An arginine on a loop of the target, a cytosolic protein from Fimbriimonas ginsengisoli, stands out beside a patch of leucine and valine side chains. A 72-residue minibinder meets this site mainly through its second and third helices. Every structure and outcome here is computed, and none is measured.

Target sequence: MSISENVLWTLIRKEALGFGFKRQVPVGNYWLDFYCPEAKLCIEVDGEQHLLRADRDVRRDQALLEMGIKTIRVPSLDLFERTSAKVSAHLESITRECEQRSRRLRHEKRFGGER

Starting binder: NLSSEEFRALIARLFAEVQEEQGFELSPEENEAAVNILQYIFEQRARRFGKPPTEEEIVEFQREVLGLYKAQ

Predicted complex (target, then binder):
């Protein structure tokens, strides 16, 4: 696990944001950096070489979305910036997404997929 | 019941004590960024548990966060 991944894990583990995350979760042929089952939300920490793999990342994210899993990408540089408000903003975005998606998924489960 | 500003002040004070304890002082800008993170996380934890965190819980996590800065 990279230094950036360890920063994010330290901040979100043990349901710190109110939601449980798992690390390095296999889904099909993909390995998800962090995954929240309750919200079906994947968080990927993107390294500096993401431009070299941008089309693969788009296809990966679309394939996961077709499985009902949404992806949020957090630049590793944002996790290294010691003086930036970007980390807090990412945590807020992650929390909001988890809240919106878990609420929607609970509704679907309770009503049998919109019967 | 502490207001968000009072809670932030507590977190900032305890974090300064942790920095003194470990002999590792953050710059003012680093400290502000870390306190923002700490405040957000503990507000979410308080929501999850339905009660405020203890000072011991705050300090334990603050040592972990400070450790992230020391590792860089």

Each trial makes substitutions in the parent sequence, the best binder design so far.

Problem: Binder L26, in a loop, grazes target R82, while F61 in helix 3 rests on target L11. What does L26I+F61L do?

Solution: The variant ranks lower and is dropped. It has no reliably modelled pose. The smaller leucine may cover L11 less well, but the two substitutions cannot be judged separately.

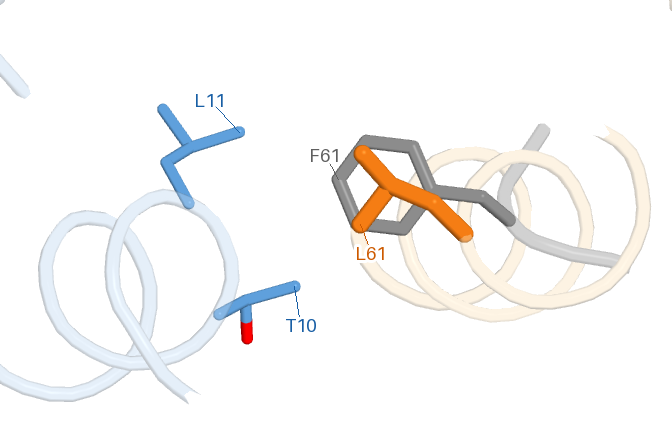
F61L near target T10 and L11, with the old side chain gray, the new one orange and target residues blue. These views use one predicted model apiece and draw its polar contacts as dashes; some don't hold up in repeat predictions, and the text doesn't count them.

Problem: Binder Y69 in helix 3 and Q72 in the terminal loop both lie against target R82. How does Y69S+Q72N fare?

Solution: Predicted affinity is far lower, so the starting design stays. The variant cannot be placed with confidence. Shortening both side chains plausibly removes packing around the arginine.

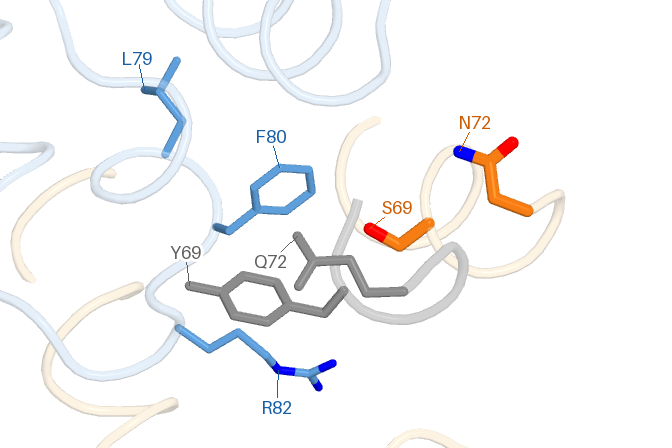
Y69S+Q72N laid onto the earlier design's pose, with target L79, F80 and R82.

Problem: What if Q72I alone replaces the glutamine that touches target R82?

Solution: This is a far better predicted binder and becomes the parent sequence. I72 packs against target F80, whose aromatic ring probably suits a hydrocarbon side chain better than a polar amide.

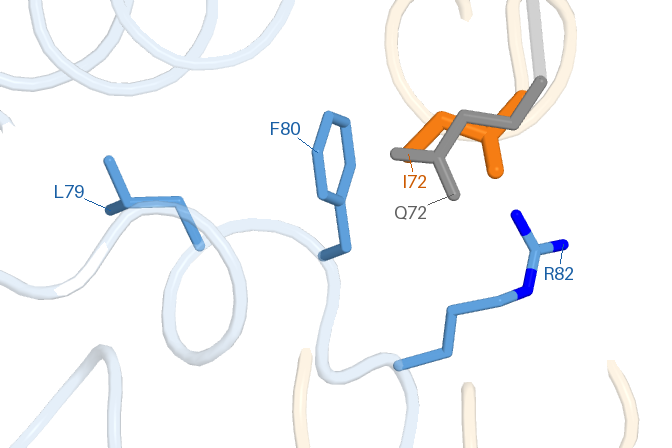
Q72I with target L79, F80 and R82.

Problem: Binder E29 in helix 2 contacts target T83. What follows from E29A?

Solution: Predicted binding is about the same, and E29 is retained. Alanine still reaches T83, suggesting that this contact needs neither glutamate's length nor its charge.

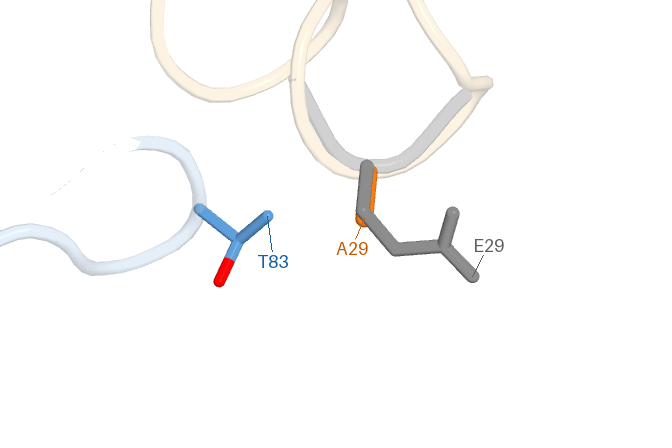
E29A beside target T83.

Problem: How does E29H fare at the same spot against target T83?

Solution: It ranks far lower and is discarded. Histidine also touches T83, so the contacts do not explain the drop. Its ring may fit poorly where alanine or flexible glutamate is accommodated.

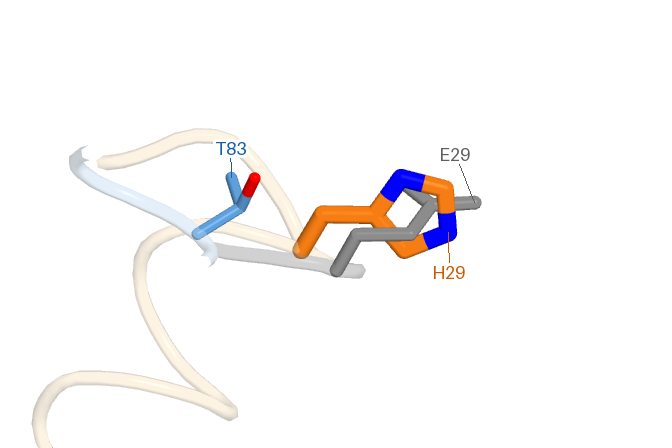
E29H beside target T83.

Problem: In binder helix 2, Q44 leans on target L17, and F49 has no steady partner. What is the effect of Q44L+F49Y?

Solution: The pair is predicted to impair binding and is not kept. L44 contacts target L17 and T95, Y49 brushes target E15, and binder Y69 gains a hydrogen bond to the target backbone at R82. However, binder Y40 leaves target L17, and binder R47 loses its salt bridge to target E99. These losses may outweigh the gains.

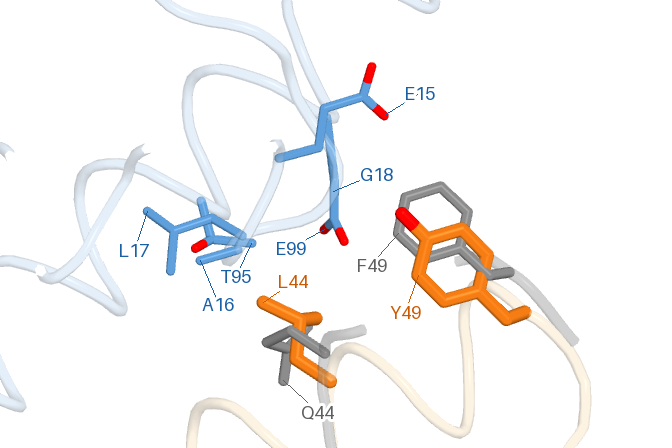
Q44L+F49Y with target E15, A16, L17, G18, T95 and E99.

Problem: Binder Y40 in helix 2 touches target L17, L91 and E92 and hydrogen-bonds to T95. E64 in helix 3 forms a salt bridge with target R13. What does Y40H+E64M do?

Solution: Predicted affinity is higher, and both substitutions are carried forward. H40 packs against target L91, E92 and T95, hydrogen-bonding to T95 and the L91 backbone, while M64 only skims target T10. Binder Q44 gains hydrogen bonds to target E99 and the L17 backbone, I37 gains packing with target S88, and I41 loses target L11. The added hydrogen bonds may help, though neither substitution can be credited alone.

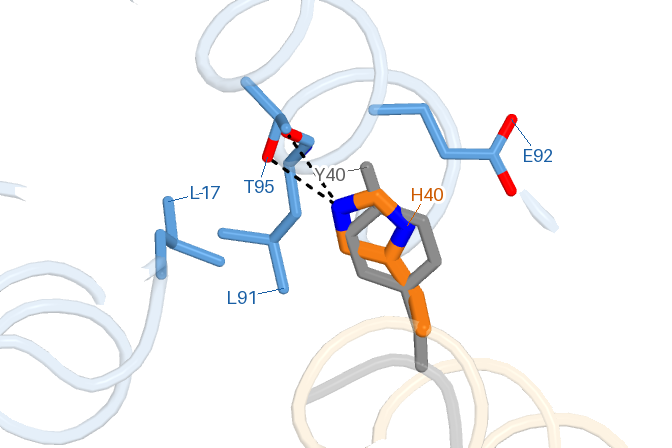
Y40H with target L17, L91, E92 and T95.

Problem: Binder Q44 now rests on target L17 and T95, hydrogen-bonding to E99 and the L17 backbone. What happens with Q44R?

Solution: The variant is expected to be a much weaker binder, so Q44 stays. No dependable pose emerges. Although arginine's charge complements E99, its length may disrupt the arrangement that glutamine's amide allows.

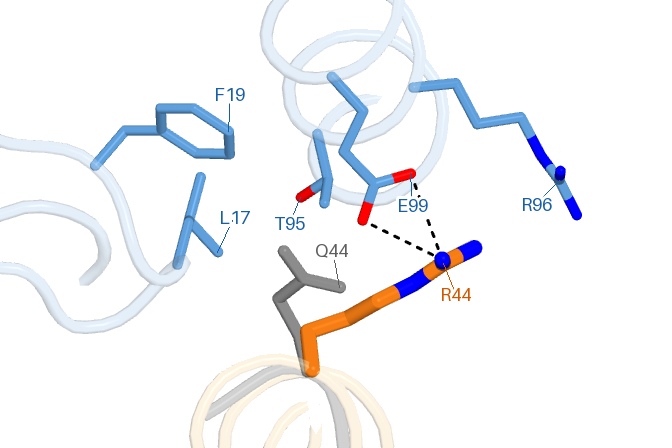
Q44R with target L17, F19, T95, R96 and E99.

Problem: Binder I41 in helix 2 sits against target A16 and L91. How does I41F compare?

Solution: It ranks far lower and is set aside. Its placement is uncertain, but a phenyl ring may be too large for the space that isoleucine occupies.

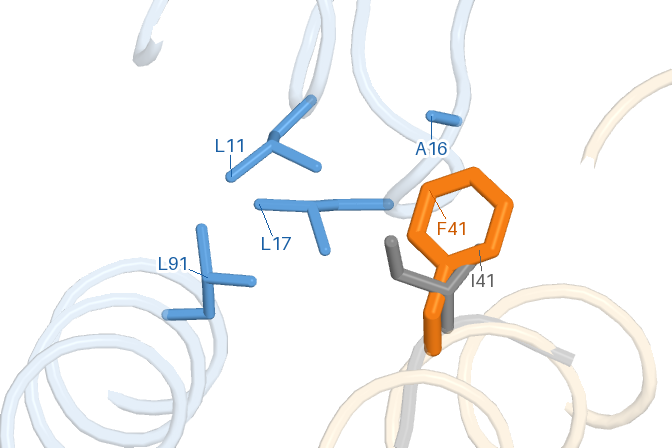
I41F laid onto the earlier design's pose, with target L11, A16, L17 and L91.

Problem: Binder Q44 hydrogen-bonds to target L17 and E99, and L68 in helix 3 covers target V7, T10 and L11. What comes of Q44K+L68R?

Solution: This is a far poorer predicted binder, leaving the parent sequence unchanged. The complex is not reliably modelled. Losing the amide, putting charge on a largely nonpolar patch, or both could be responsible.

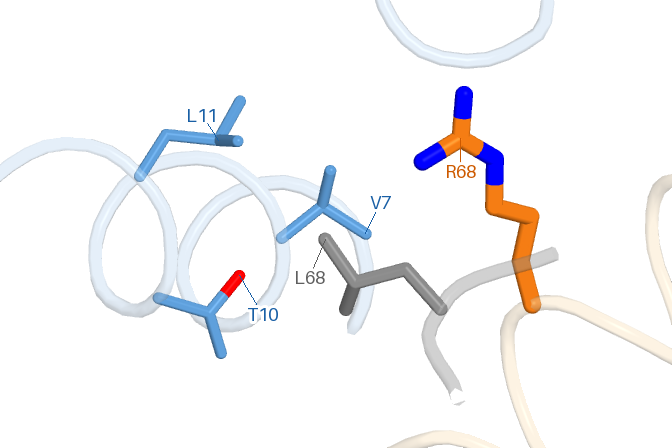
L68R with target V7, T10 and L11.

Problem: Binder A71, at the end of helix 3, makes no lasting target contact. What does A71L do?

Solution: It is predicted to improve binding and joins the parent sequence. L71 only grazes target N6, which explains little. The larger side chain may add some cover at the interface edge.

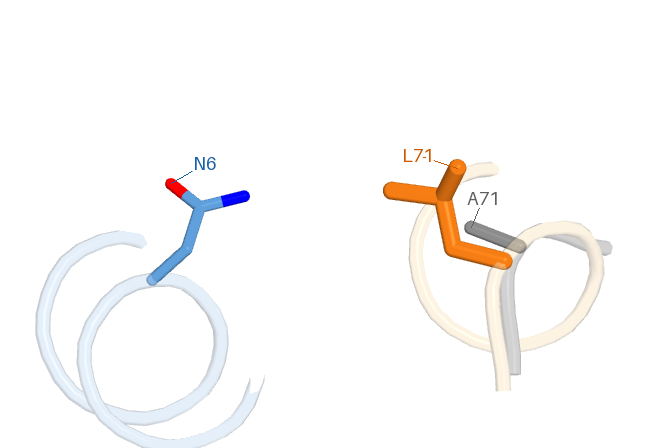
A71L near target N6.

Problem: Binder H40 contacts target L91, E92 and T95, with a hydrogen bond to T95, while I72 touches target F80 and R82. How does H40F+I72Q fare?

Solution: Predicted affinity is much lower, and neither is kept. F40 adds target L17 but lacks the hydrogen bond, and Q72 retains only R82. Binder I37 trades packing with target S88 for L11, and F49 leaves target E15. Since Q72I alone helps greatly, reversing it probably contributes; the share of H40F is unknown.

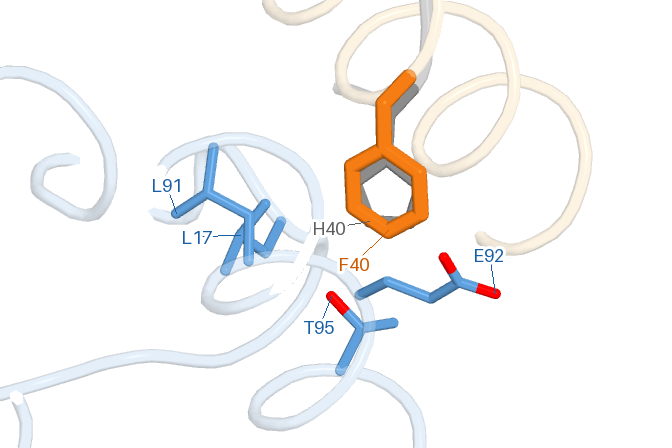
H40F with target L17, L91, E92 and T95.

Problem: Binder E30 in helix 2 lies against target R82 and forms a salt bridge with it, while L71 brushes target N6. What follows from E30V+L71D?

Solution: The pair ranks far lower and is dropped. V30 just reaches target T83, and D71 has no steady contact. Binder E29 and I37 lose packing with target T83 and S88, respectively, and H40 loses its hydrogen bond to target T95. The missing salt bridge is a plausible cause, though it is not isolated.

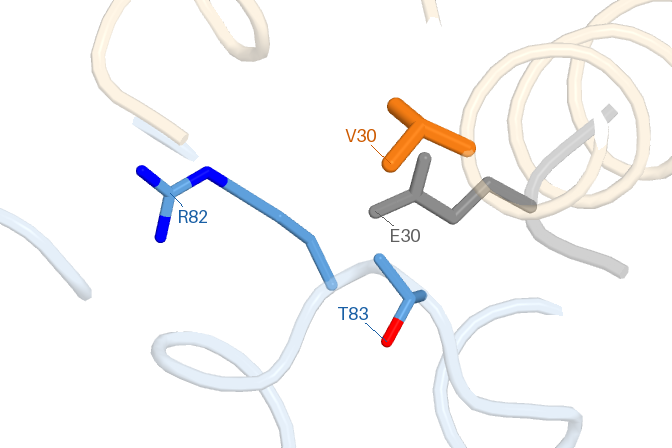
E30V with target R82 and T83.

Problem: Binder H40 still touches target L91 and E92 and hydrogen-bonds to T95, while R47 in helix 2 pairs with target E99. What does H40V+R47K do?

Solution: The variant is expected to be a stronger binder and becomes the parent sequence. V40 keeps L91 and E92, while K47 loses the salt bridge and sits near the like charge of target R103. Binder I41 leaves target A16 and L91, and F49 leaves target E15. In exchange, binder R45 hydrogen-bonds to the target backbone at A16, and M64 settles onto target T10 and L11. The helices may seat better overall, but the contacts give no clear explanation.

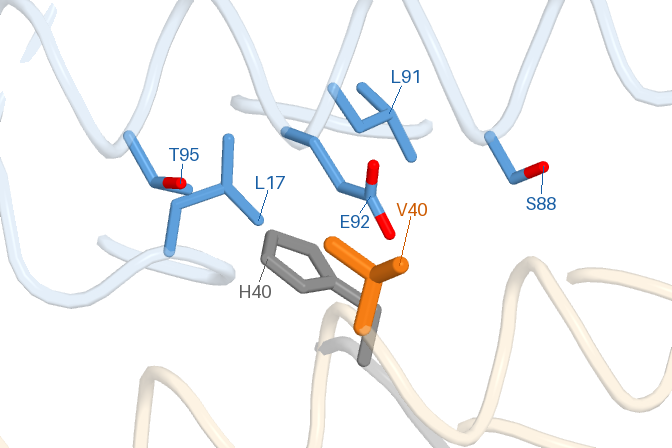
H40V with target L17, S88, L91, E92 and T95.

Problem: Binder E29 rests on target T83, and V65 in helix 3 skims target L11. How does E29D+V65T compare?

Solution: It is a poorer predicted binder and is not adopted. Both contacts persist. Binder I41 gains target L17 and L91, and F61 gains target L11, but the new contacts of binder R45 and M64 disappear. Aspartate's weaker preference for helices or threonine's polarity may shift the fit.

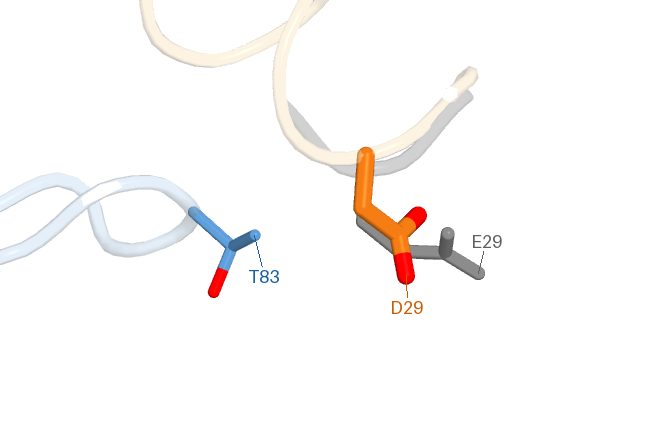
E29D beside target T83.

Problem: Binder E29 meets target T83, and E30 pairs with target R82. What is the effect of E29N+E30Y?

Solution: Predicted affinity is lower, so both glutamates stay. N29 has no steady partner, and Y30 lies against T83 instead of R82. Binder V40 gains target S88, a backbone hydrogen bond to target R82 passes from binder Y69 to L68, and I72 leaves target F80. Losing the salt bridge and the F80 contact may account for the decline.

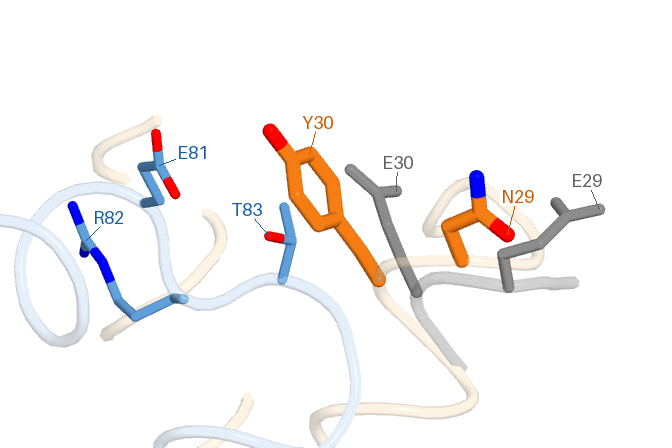
E29N+E30Y with target E81, R82 and T83.

The best design carries Y40V+R47K+E64M+A71L+Q72I. It ranks far higher than the start, and its interface is predicted with confidence.

Final binder: NLSSEEFRALIARLFAEVQEEQGFELSPEENEAAVNILQVIFEQRAKRFGKPPTEEEIVEFQRMVLGLYKLI

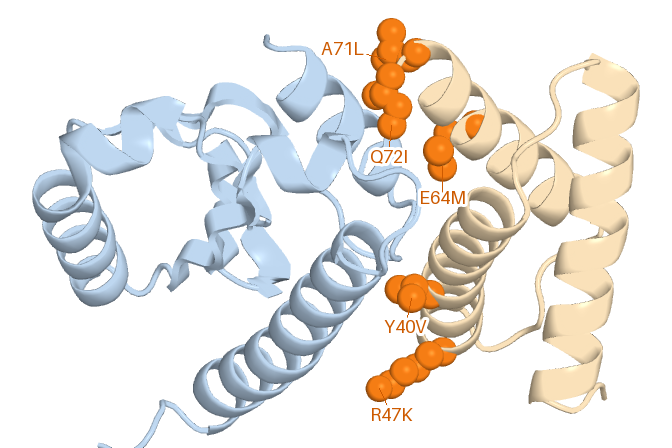
The final complex, with the target pale blue, the binder pale orange and side chains that differ from the start as orange spheres.

The predictions favor a binder that surrounds the target's arginine loop, with glutamate at 30 and tyrosine at 69 against target R82, and isoleucine at 72 against target F80. That isoleucine is the clearest single gain, and leucine at 71 also helps. Binder position 29 accepts glutamate or alanine.

Along the binder helices, the favored side chains are aliphatic at 37, 40 and 41, with methionine at 64 and leucine at 68 over target T10 and L11. Binder Q44, R45 and R48 supply hydrogen bonds to the target backbone from E15 to G18. Several of these preferences rest only on paired substitutions or modelled contacts.

The predictions argue against histidine at binder position 29, phenylalanine at 41 and arginine at 44. Less directly, they disfavor other replacements of Q44, a charge at 68, a short side chain at 69 and loss of the acid at 30.